Biochemist: The target is a WGR domain-containing protein from Sediminispirochaeta, possibly shown as just one domain.
Target sequence: MIVVLYKADRSGRTRYYTLHDRQGNLFSPYSLSILWGNAPGAGREREYVFSTGKEKERMIRTRIRKRLRSGYHHLYSFSRKPEERRFLRQEVINL
Starting binder, a 73-residue minibinder: DEEEEFEELEEEVSDLSSEAKALLFTFAFMRRQGKDDDFLIEMARDFLEQNGIEVEIEDPEEGLEALIRYFRQ

Predicted starting complex, target first:
């Protein structure tokens, strides 16, 4: 899955905040990578690992809601799993 | 150098919208982080399909070019 959020700041720069799980972890099926940056500058990335899928979903929900409340907009999301698509639609209004 | 790729991308897309830059720089950053080619291709194709464009993409560079073309329309 991937979720891309963005915000144009007052200086005209573009902030991006992306959640994805394509960086697998051999010791846990539940991982999440969050990357963020301010274009054109170099970004940062941090990986999180969970014991359960529910813990992973809670972080995804919390981080998305926090960014949307702070003025970020949903740009794009994708998942091959129908249950993840349904979960993401509930978190990003007006897809 | 890591920063050279981003500088070259900015030179090409500096006049595009914040939406475009957010997607393009996310794509470029993930490519630099070594995400697999199939993931990058799928992301580009799916984004374009969500926006009504069907396109053949065989590698990440084609994906990036197709995304830039879309935003320049």
């Amino acid at each position: 899955m991937i979720v891309v959020l963005y915000k144009a700041d007052r200086s005209g720069r573009t902030r991006y905040y992306t959640l994805h799980d394509r960086q697998g972890n051999l010791f846990s099926p539940y991982s999440l990578s969050i990357l963020w940056g301010n274009a054109p500058g170099a970004g940062r990335e941090r990986e999180y690992v969970f014991s359960t899928g529910k813990e992973k979903e809670r972080m995804i929900r919390t981080r998305i809601r926090k960014r949307l409340r702070s003025g970020y907009h949903h740009l794009y999301s994708f998942s091959r799993k129908p249950e993840e698509r349904r979960f993401l639609r509930q978190e990003v209004i007006n897809l | 150098d890591e920063e050279e790729e981003f500088e070259e991308l900015e030179e090409e897309v500096s006049d595009l919208s914040s939406e475009a830059k957010a997607l393009l720089f996310t794509f470029a950053f993930m490519r630099r982080q070594g995400k697999d080619d199939d993931f990058l291709i799928e992301m580009a194709r799916d984004f374009l399909e969500q926006n009504g464009i069907e396109v053949e993409i065989e590698d990440p560079e084609e994906g990036l070019e197709a995304l830039i073309r879309y935003f320049r329309q």
Every effect on binding discussed here is a computed call, resting on how a structure prediction model judged the interface, and the structures are modelled too.

Biochemist: Trial 1 pairs p.Lys21Gln in helix 2 with p.Met43Gln in helix 3. The binder's Lys21 lies against target Thr14; its Met43 lies against target Ile2, and its backbone hydrogen-bonds to target Tyr76. I'm curious whether these swaps leave the target bound more firmly than the starting design does.

Structural biologist: No, just as firmly, by prediction, so the start remains the best design so far. Gln21 still meets Thr14. Gln43 keeps Ile2 and hydrogen-bonds to Tyr76 through its side chain, while the binder's Asp46 loses its own bond to Tyr76. My inference is that one polar contact simply replaces another.

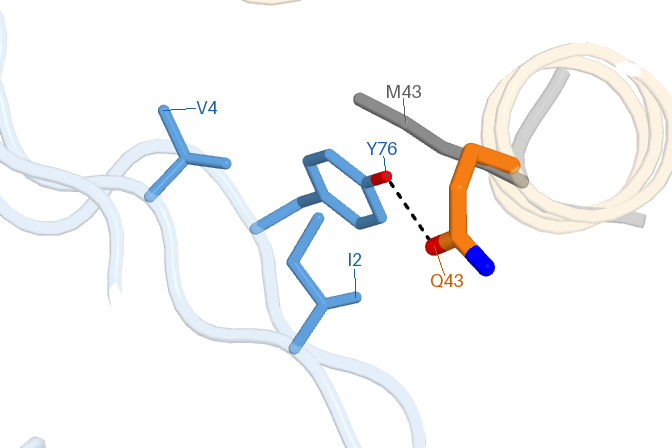
Trial 1: p.Met43Gln beside target Ile2, Val4 and Tyr76, with the old side chain gray, the new one orange and the target residues blue. Throughout, dashed lines are the polar contacts of just the one model drawn; the text counts only contacts that most of the models share.

Biochemist: Trial 2 brings p.Phe29Asp in helix 2 and p.Glu42Trp in helix 3. Phe29 lies against target Leu35, Gly43, Arg44 and Glu45. Glu42 touches target Phe78 and forms a salt bridge with target Arg80. Assume both were introduced. Is binding predicted to drop?

Structural biologist: Yes, it's predicted to drop, so neither swap is kept. Asp29 hydrogen-bonds to target Tyr16 and, through its side chain, to the backbone of Gly43, but loses Arg44 and Glu45. Trp42 still covers Phe78 and Arg80. It carries no charge to pair with Arg80, which may be the cost, though the two swaps can't be separated.

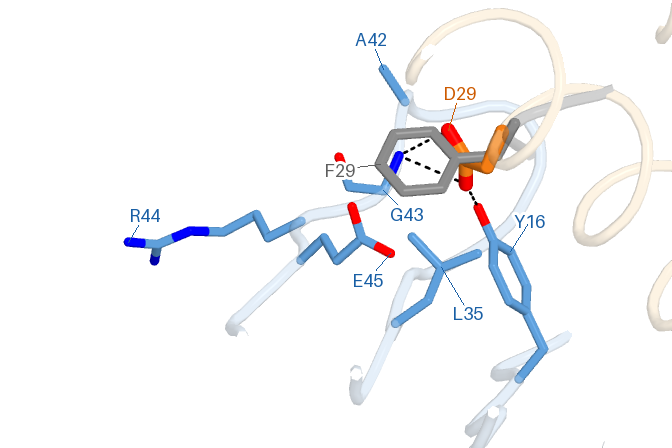
Trial 2: p.Phe29Asp beside target Tyr16, Leu35, Ala42, Gly43, Arg44 and Glu45.

Biochemist: Trial 3 joins p.Leu23Met in helix 2 to p.Asp46Asn in helix 3. Leu23 meets target Leu75; Asp46 touches target Tyr76 and Phe78 and hydrogen-bonds to Tyr76. Do these swaps render the binder less effective at binding the target?

Structural biologist: No, far more effective, by prediction. Both are carried forward as the best design so far. Met23 now reaches Tyr76 as well as Leu75, perhaps because its side chain is longer and more flexible. Asn46 keeps its two neighbors but loses the hydrogen bond. Other hydrogen bonds disappear too, so the contacts don't fully explain so large a gain, nor say which swap matters more.

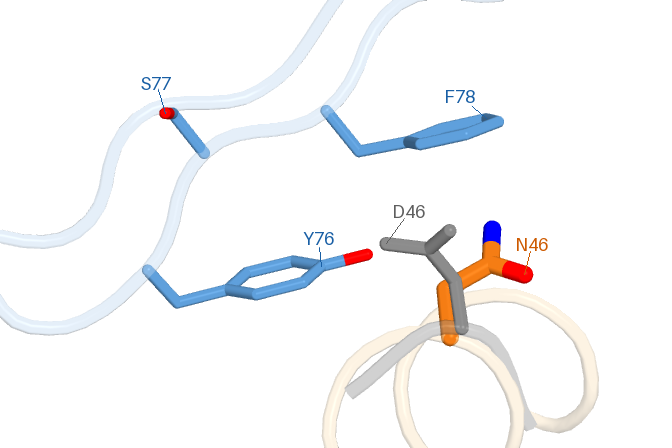
Trial 3: p.Asp46Asn beside target Tyr76, Ser77 and Phe78.

Biochemist: Trial 4 puts two tyrosines in helix 2: p.Glu19Tyr and p.Phe25Tyr. Glu19 lies against target Tyr6 and Leu75, and Phe25 against target Tyr16, Ala39 and Pro40. Would the target be held more firmly than by the best design so far?

Structural biologist: No, just as firmly, the model suggests, and the best design stays as it was. Both tyrosines touch the same target residues as their predecessors. At 25 an aromatic ring replaces an aromatic ring, which probably explains why so little changes there.

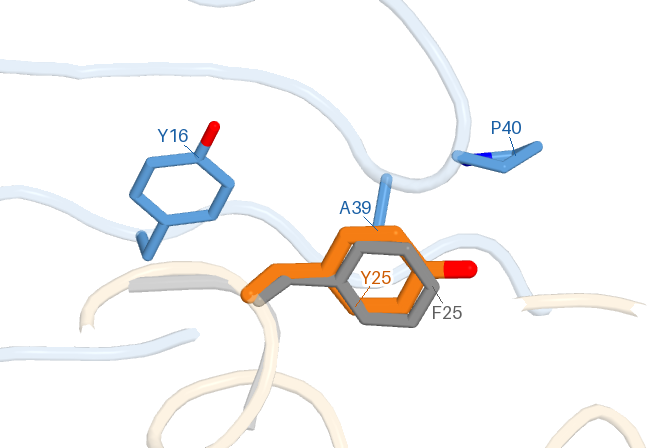
Trial 4: p.Phe25Tyr beside target Tyr16, Ala39 and Pro40.

Biochemist: Trial 5 has three swaps: p.Phe29Val in helix 2, with p.Phe39Met and p.Gln50Glu in helix 3. Phe29 meets target Leu35, Gly43 and Arg44; Phe39 meets target His20 and Arg22. Gln50 lies against target Tyr76, and its side chain hydrogen-bonds to the backbone of target Ser77. Is binding predicted to drop?

Structural biologist: Yes, predicted to drop by a wide margin, so none is kept. Val29 touches Leu35 and Ala42 only, and Met39 holds the same neighbors as Phe39. Glu50 is left with only glancing contact with Tyr76 and Ser77. The lost hydrogen bond at 50 is a plausible contributor, but three swaps came together.

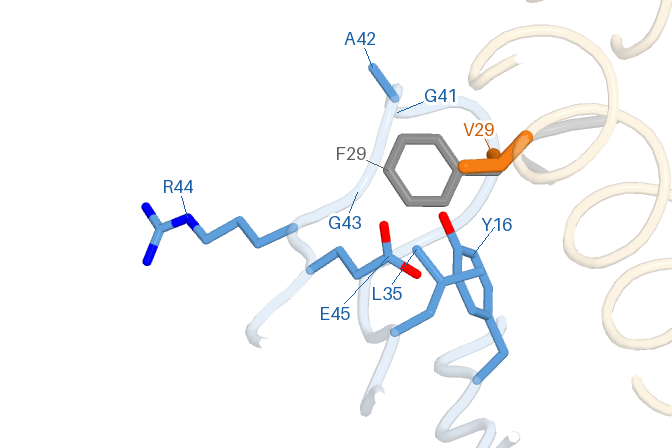
Trial 5: p.Phe29Val beside target Tyr16, Leu35, Gly41, Ala42, Gly43, Arg44 and Glu45.

Biochemist: Trial 6 is p.Ala22Val in helix 2 with p.Glu42Gln in helix 3. Ala22 sits against target Tyr6. Glu42 touches target Phe78 and pairs its charge with target Arg80. Does this make the binder less effective?

Structural biologist: Yes, much less effective, by prediction, and both swaps are dropped. Val22 actually gains neighbors: Tyr6, Thr14, Tyr16 and Leu75. Yet the binder's Ser18, Lys21 and Met23 each lose a target contact, so the added bulk may push the helix's other side chains out of place. Gln42 keeps only a hydrogen bond to Arg80, and its share of the loss is unknown.

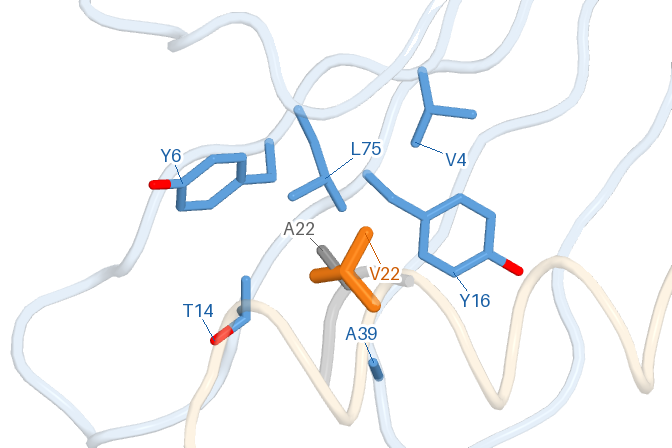
Trial 6: p.Ala22Val beside target Val4, Tyr6, Thr14, Tyr16, Ala39 and Leu75.

Biochemist: Trial 7 combines p.Lys21His and p.Ala22His in helix 2 with p.Phe39Asp in helix 3. Lys21 lies against target Thr14, Ala22 against target Tyr6, and Phe39 against target His20 and Arg22. I'd value your view on whether the target is bound more firmly this way.

Structural biologist: No, far less firmly, according to the prediction, so the best design is unchanged. The model doesn't settle on a reliable placement for any of the three new side chains, so there are no new contacts to interpret. Histidine is much bulkier than the alanine at 22, which may be part of the trouble.

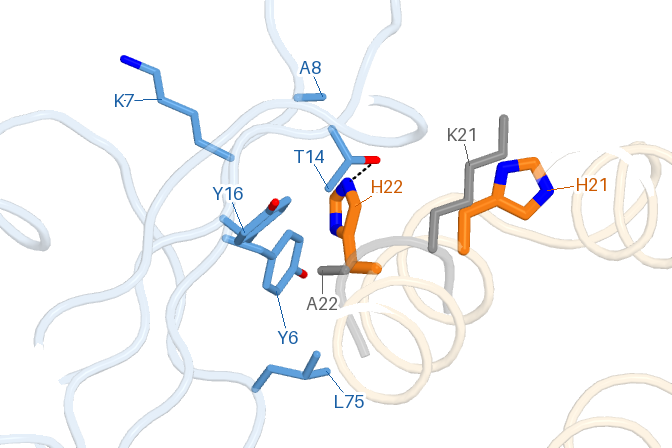
Trial 7: p.Ala22His and p.Lys21His beside target Tyr6, Lys7, Ala8, Thr14, Tyr16 and Leu75.

Biochemist: Trial 8 stays in helix 2 with p.Lys21Thr and p.Thr26Phe. Lys21 meets target Thr14, and Thr26 meets target Val4 and Thr18. Assume both were introduced. Is binding predicted to drop?

Structural biologist: Yes, a large drop is predicted, and neither swap is retained. Again the modelled positions are too uncertain to read contacts from. Phenylalanine is far larger than threonine, so it may not fit at 26, but that is only an inference.

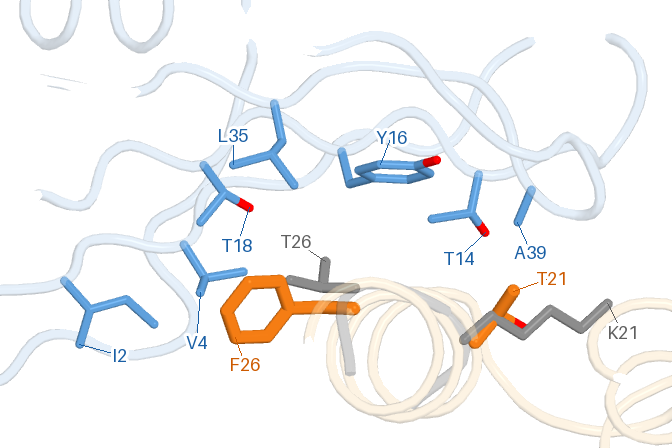
Trial 8: p.Thr26Phe and p.Lys21Thr beside target Ile2, Val4, Thr14, Tyr16, Thr18, Leu35 and Ala39.

Biochemist: Trial 9 changes two helix 3 aromatics: p.Phe39Ile and p.Phe47Ala. Phe39 lies against target His20 and Arg22, Phe47 against target Tyr76. Is the binder less effective with them?

Structural biologist: Yes, far less effective, by prediction, so both phenylalanines stay. Ile39 keeps Arg22 but loses His20, and Ala47 still touches Tyr76. A few contacts appear elsewhere, including a hydrogen bond from the binder's Thr26 to target Thr18. The likely cost is the surface that two large aromatic rings had covered.

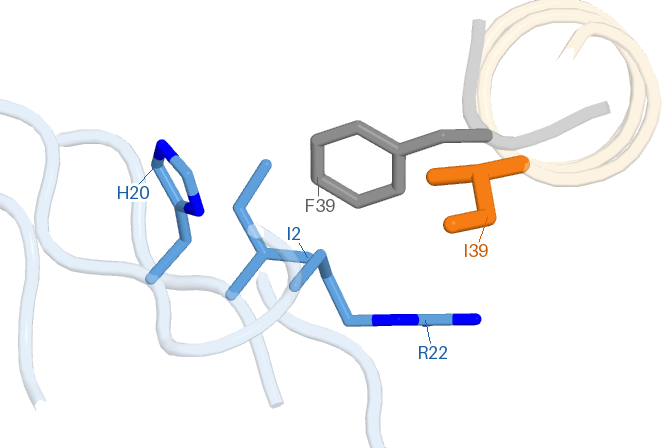
Trial 9: p.Phe39Ile beside target Ile2, His20 and Arg22.

Biochemist: Trial 10 pairs p.Phe6Met, in the loop before helix 1, with p.Ser18Ile in helix 2. Phe6 touches target Ala42. Ser18 lies against target Tyr6 and Thr14 and hydrogen-bonds to Thr14. Do they leave the target bound more firmly?

Structural biologist: No, about as firmly, by prediction, and neither is carried forward. Met6 has only slight contact with target Pro40. Ile18 touches Tyr6, Ala8 and Thr14 without the hydrogen bond. Greasy contact may be making up for the lost polar one at 18.

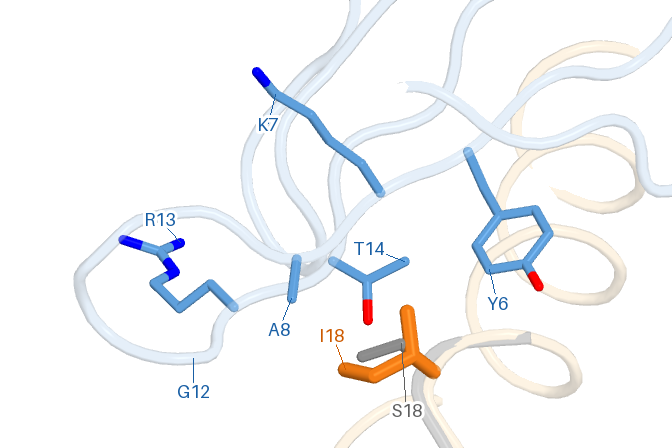
Trial 10: p.Ser18Ile beside target Tyr6, Lys7, Ala8, Gly12, Arg13 and Thr14.

Biochemist: Trial 11 is p.Gln33Arg, at the end of helix 2, with p.Met43Phe in helix 3. Gln33 hydrogen-bonds to target Glu45, and Met43 lies against target Ile2. Is binding predicted to drop?

Structural biologist: No, it's predicted to rise, and both swaps join the best design so far. Arg33 forms a salt bridge with Glu45. Phe43 covers Ile2, Val4 and Tyr76, and its backbone hydrogen-bonds to Tyr76. The probable reason is a closer match in character, with opposite charges at 33 and a broad ring on greasy neighbors at 43. The trial doesn't divide the credit.

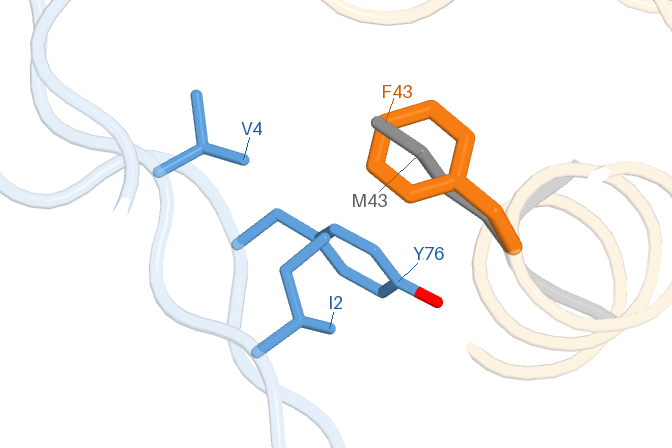
Trial 11: p.Met43Phe beside target Ile2, Val4 and Tyr76.

Biochemist: Trial 12 tries p.Phe6His in the first loop with p.Ser18Ile in helix 2. Phe6 touches target Ala42; Ser18 touches target Tyr6 and hydrogen-bonds to target Thr14. Does the pair make the binder less effective?

Structural biologist: No, equally effective, by prediction, so the best design doesn't change. His6 lies against Pro40, and its side chain hydrogen-bonds to the backbone of Pro40 and Gly41. Ile18 again meets Tyr6, Ala8 and Thr14. Meanwhile the binder's Phe25 loses target Tyr16, so gains and losses may roughly cancel.

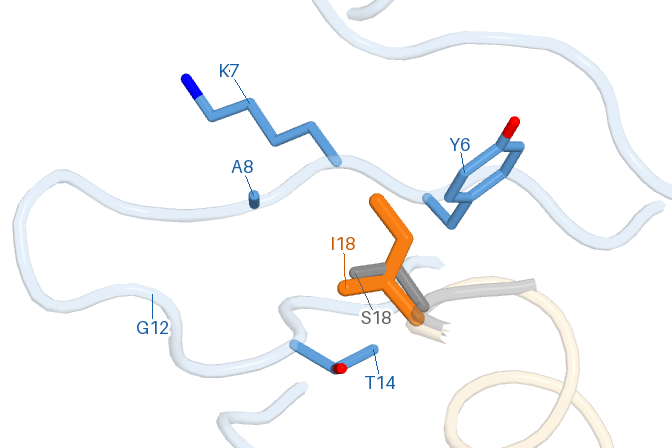
Trial 12: p.Ser18Ile beside target Tyr6, Lys7, Ala8, Gly12 and Thr14.

Biochemist: Trial 13 keeps p.Phe6His and adds p.Phe29Ser in helix 2. Phe6 touches target Ala42, while Phe29 lies against target Leu35, Gly43, Arg44 and Glu45. Would the target be bound more firmly than by the best design so far?

Structural biologist: No, just as firmly, by prediction, and neither swap is adopted. His6 stays against Ala42. Ser29 touches Leu35 and Ala42, hydrogen-bonds to target Tyr16 and, through its side chain, to the backbone of Ala42. The binder's Arg33 gives up its salt bridge with Glu45 for contacts with Leu35, Gly43 and Arg44. Hydrogen bonds at 29 probably offset the lost aromatic surface.

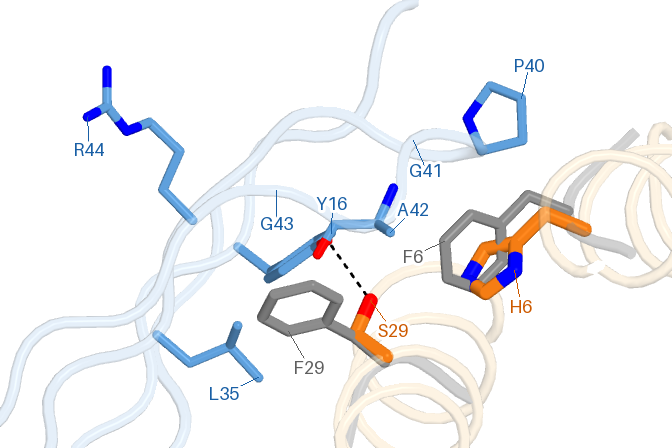
Trial 13: p.Phe29Ser and p.Phe6His beside target Tyr16, Leu35, Pro40, Gly41, Ala42, Gly43 and Arg44.

Biochemist: Trial 14 introduces p.Phe6His, p.Glu10Asp and p.Phe29Ser together. The old Phe6 and Phe29 contacts are those of trial 13, and Glu10, in helix 1, lies against target Pro40. Is binding predicted to drop?

Structural biologist: No, it's predicted to rise, and all three are carried forward. Ser29 makes the same contacts as in trial 13, and Asp10 still meets Pro40. The first loop now sits against the target: Glu4 and His6 pair backbone to backbone with Ala42 and Pro40, and Glu5 touches Pro40. Since trial 13 lacked only p.Glu10Asp, that swap appears to tip the balance alongside the other two. Its shorter side chain may let the loop settle closer.

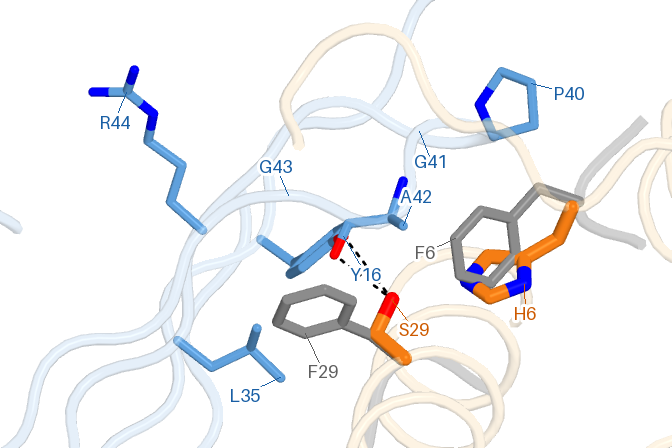
Trial 14: p.Phe29Ser and p.Phe6His beside target Tyr16, Leu35, Pro40, Gly41, Ala42, Gly43 and Arg44.

Biochemist: Trial 15 brings p.Leu16Tyr, in the loop before helix 2, p.Ser18Pro in helix 2 and p.Gln50Arg in helix 3. Leu16 has no steady target contact. Ser18 touches target Tyr6 and Thr14 and hydrogen-bonds to Thr14. Gln50 meets target Tyr76 and, through its side chain, the backbone of target Ser77. Is the binder less effective?

Structural biologist: Yes, far less effective, by prediction, so none is kept. Tyr16 gains no steady contact, Pro18 touches Tyr6 and Ala8 but loses Thr14, and Arg50 matches Gln50's contacts. The binder's Asp1 finds a salt bridge with target Lys66, but the first loop loses its contacts with Pro40 and Ala42. That loss is the likeliest reason, though not traceable to one swap.

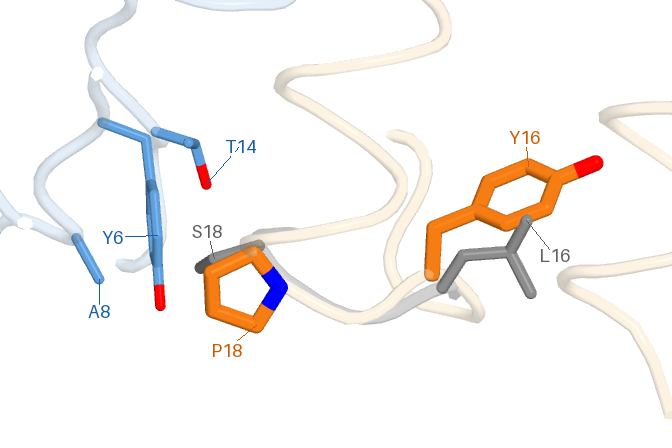
Trial 15: p.Ser18Pro and p.Leu16Tyr beside target Tyr6, Ala8 and Thr14.

Biochemist: Trial 16 is p.Arg33Asn in helix 2 with p.Glu42Arg in helix 3. Arg33 lies against target Leu35, Arg44 and Glu45, and its side chain hydrogen-bonds to the backbone of target Ala42 and Gly43. Glu42 touches target Phe78 and forms salt bridges with target Arg22 and Arg80. Is the target bound more firmly after these swaps?

Structural biologist: No, less firmly, by prediction, and the best design stands. Asn33 keeps only a hydrogen bond to Glu45, and the first loop again loses its contacts. Arg42 places a positive charge near Arg80, so repulsion between like charges is a likely factor, though Asn33 may contribute.

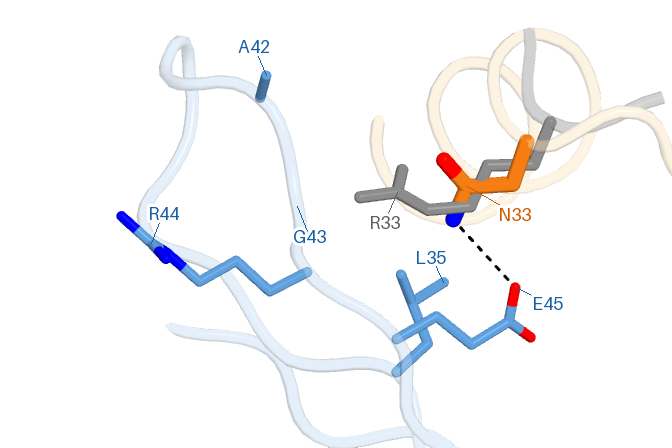
Trial 16: p.Arg33Asn beside target Leu35, Ala42, Gly43, Arg44 and Glu45.

Biochemist: Which design comes out best overall, and what does it carry?

Structural biologist: The one from trial 14, predicted to bind far better than the start. It carries p.Phe6His, p.Glu10Asp, p.Leu23Met, p.Phe29Ser, p.Gln33Arg, p.Met43Phe and p.Asp46Asn.
Best design: DEEEEHEELDEEVSDLSSEAKAMLFTFASMRRRGKDDDFLIEFARNFLEQNGIEVEIEDPEEGLEALIRYFRQ

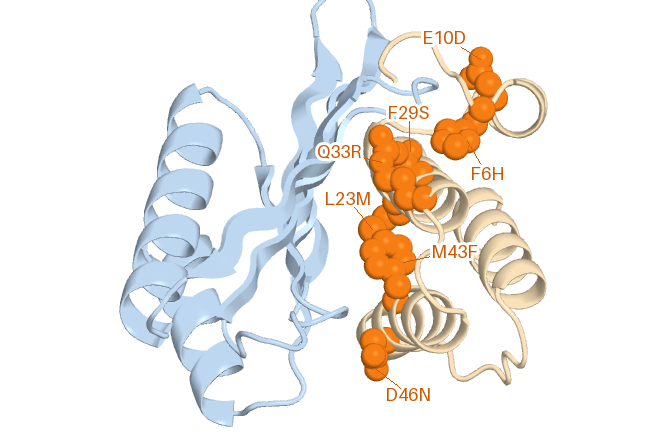
The whole final complex, target pale blue and binder pale orange, with the side chains that differ from the start as orange spheres.

Biochemist: So what does this target want from a binder?

Structural biologist: The predictions favor a greasy, largely aromatic face on helix 3. Phe43 covers target Ile2, Val4 and Tyr76, Phe47 meets Tyr76, and Phe39 meets His20 and Arg22. Every replacement tried at 39, and the alanine at 47, came in a trial with a large predicted loss, though always with other swaps. Met23 and Asn46 are favored as a pair.

Charge should match the target's. An acid at 42 suits Arg22 and Arg80; tryptophan, glutamine and arginine there all came in losing trials. Arginine at 33 suits Glu45 and the nearby loop backbone. Gln50 is best left alone, since both replacements came in heavily losing trials.

On helix 2, the predictions favor small side chains at 22 and 26, an aromatic at 25 and, in the final setting, serine at 29. Valine and aspartate at 29 came in losing trials. Position 18 accepts serine or isoleucine, while proline came in a losing one. Finally, His6 and Asp10 are favored together with Ser29, with the first loop resting against Pro40 and Ala42. What to avoid, then, is bulk at 22 or 26, positive charge at 42, and trimming the helix 3 aromatics. Because most swaps were tried in company, these are leanings to test one at a time.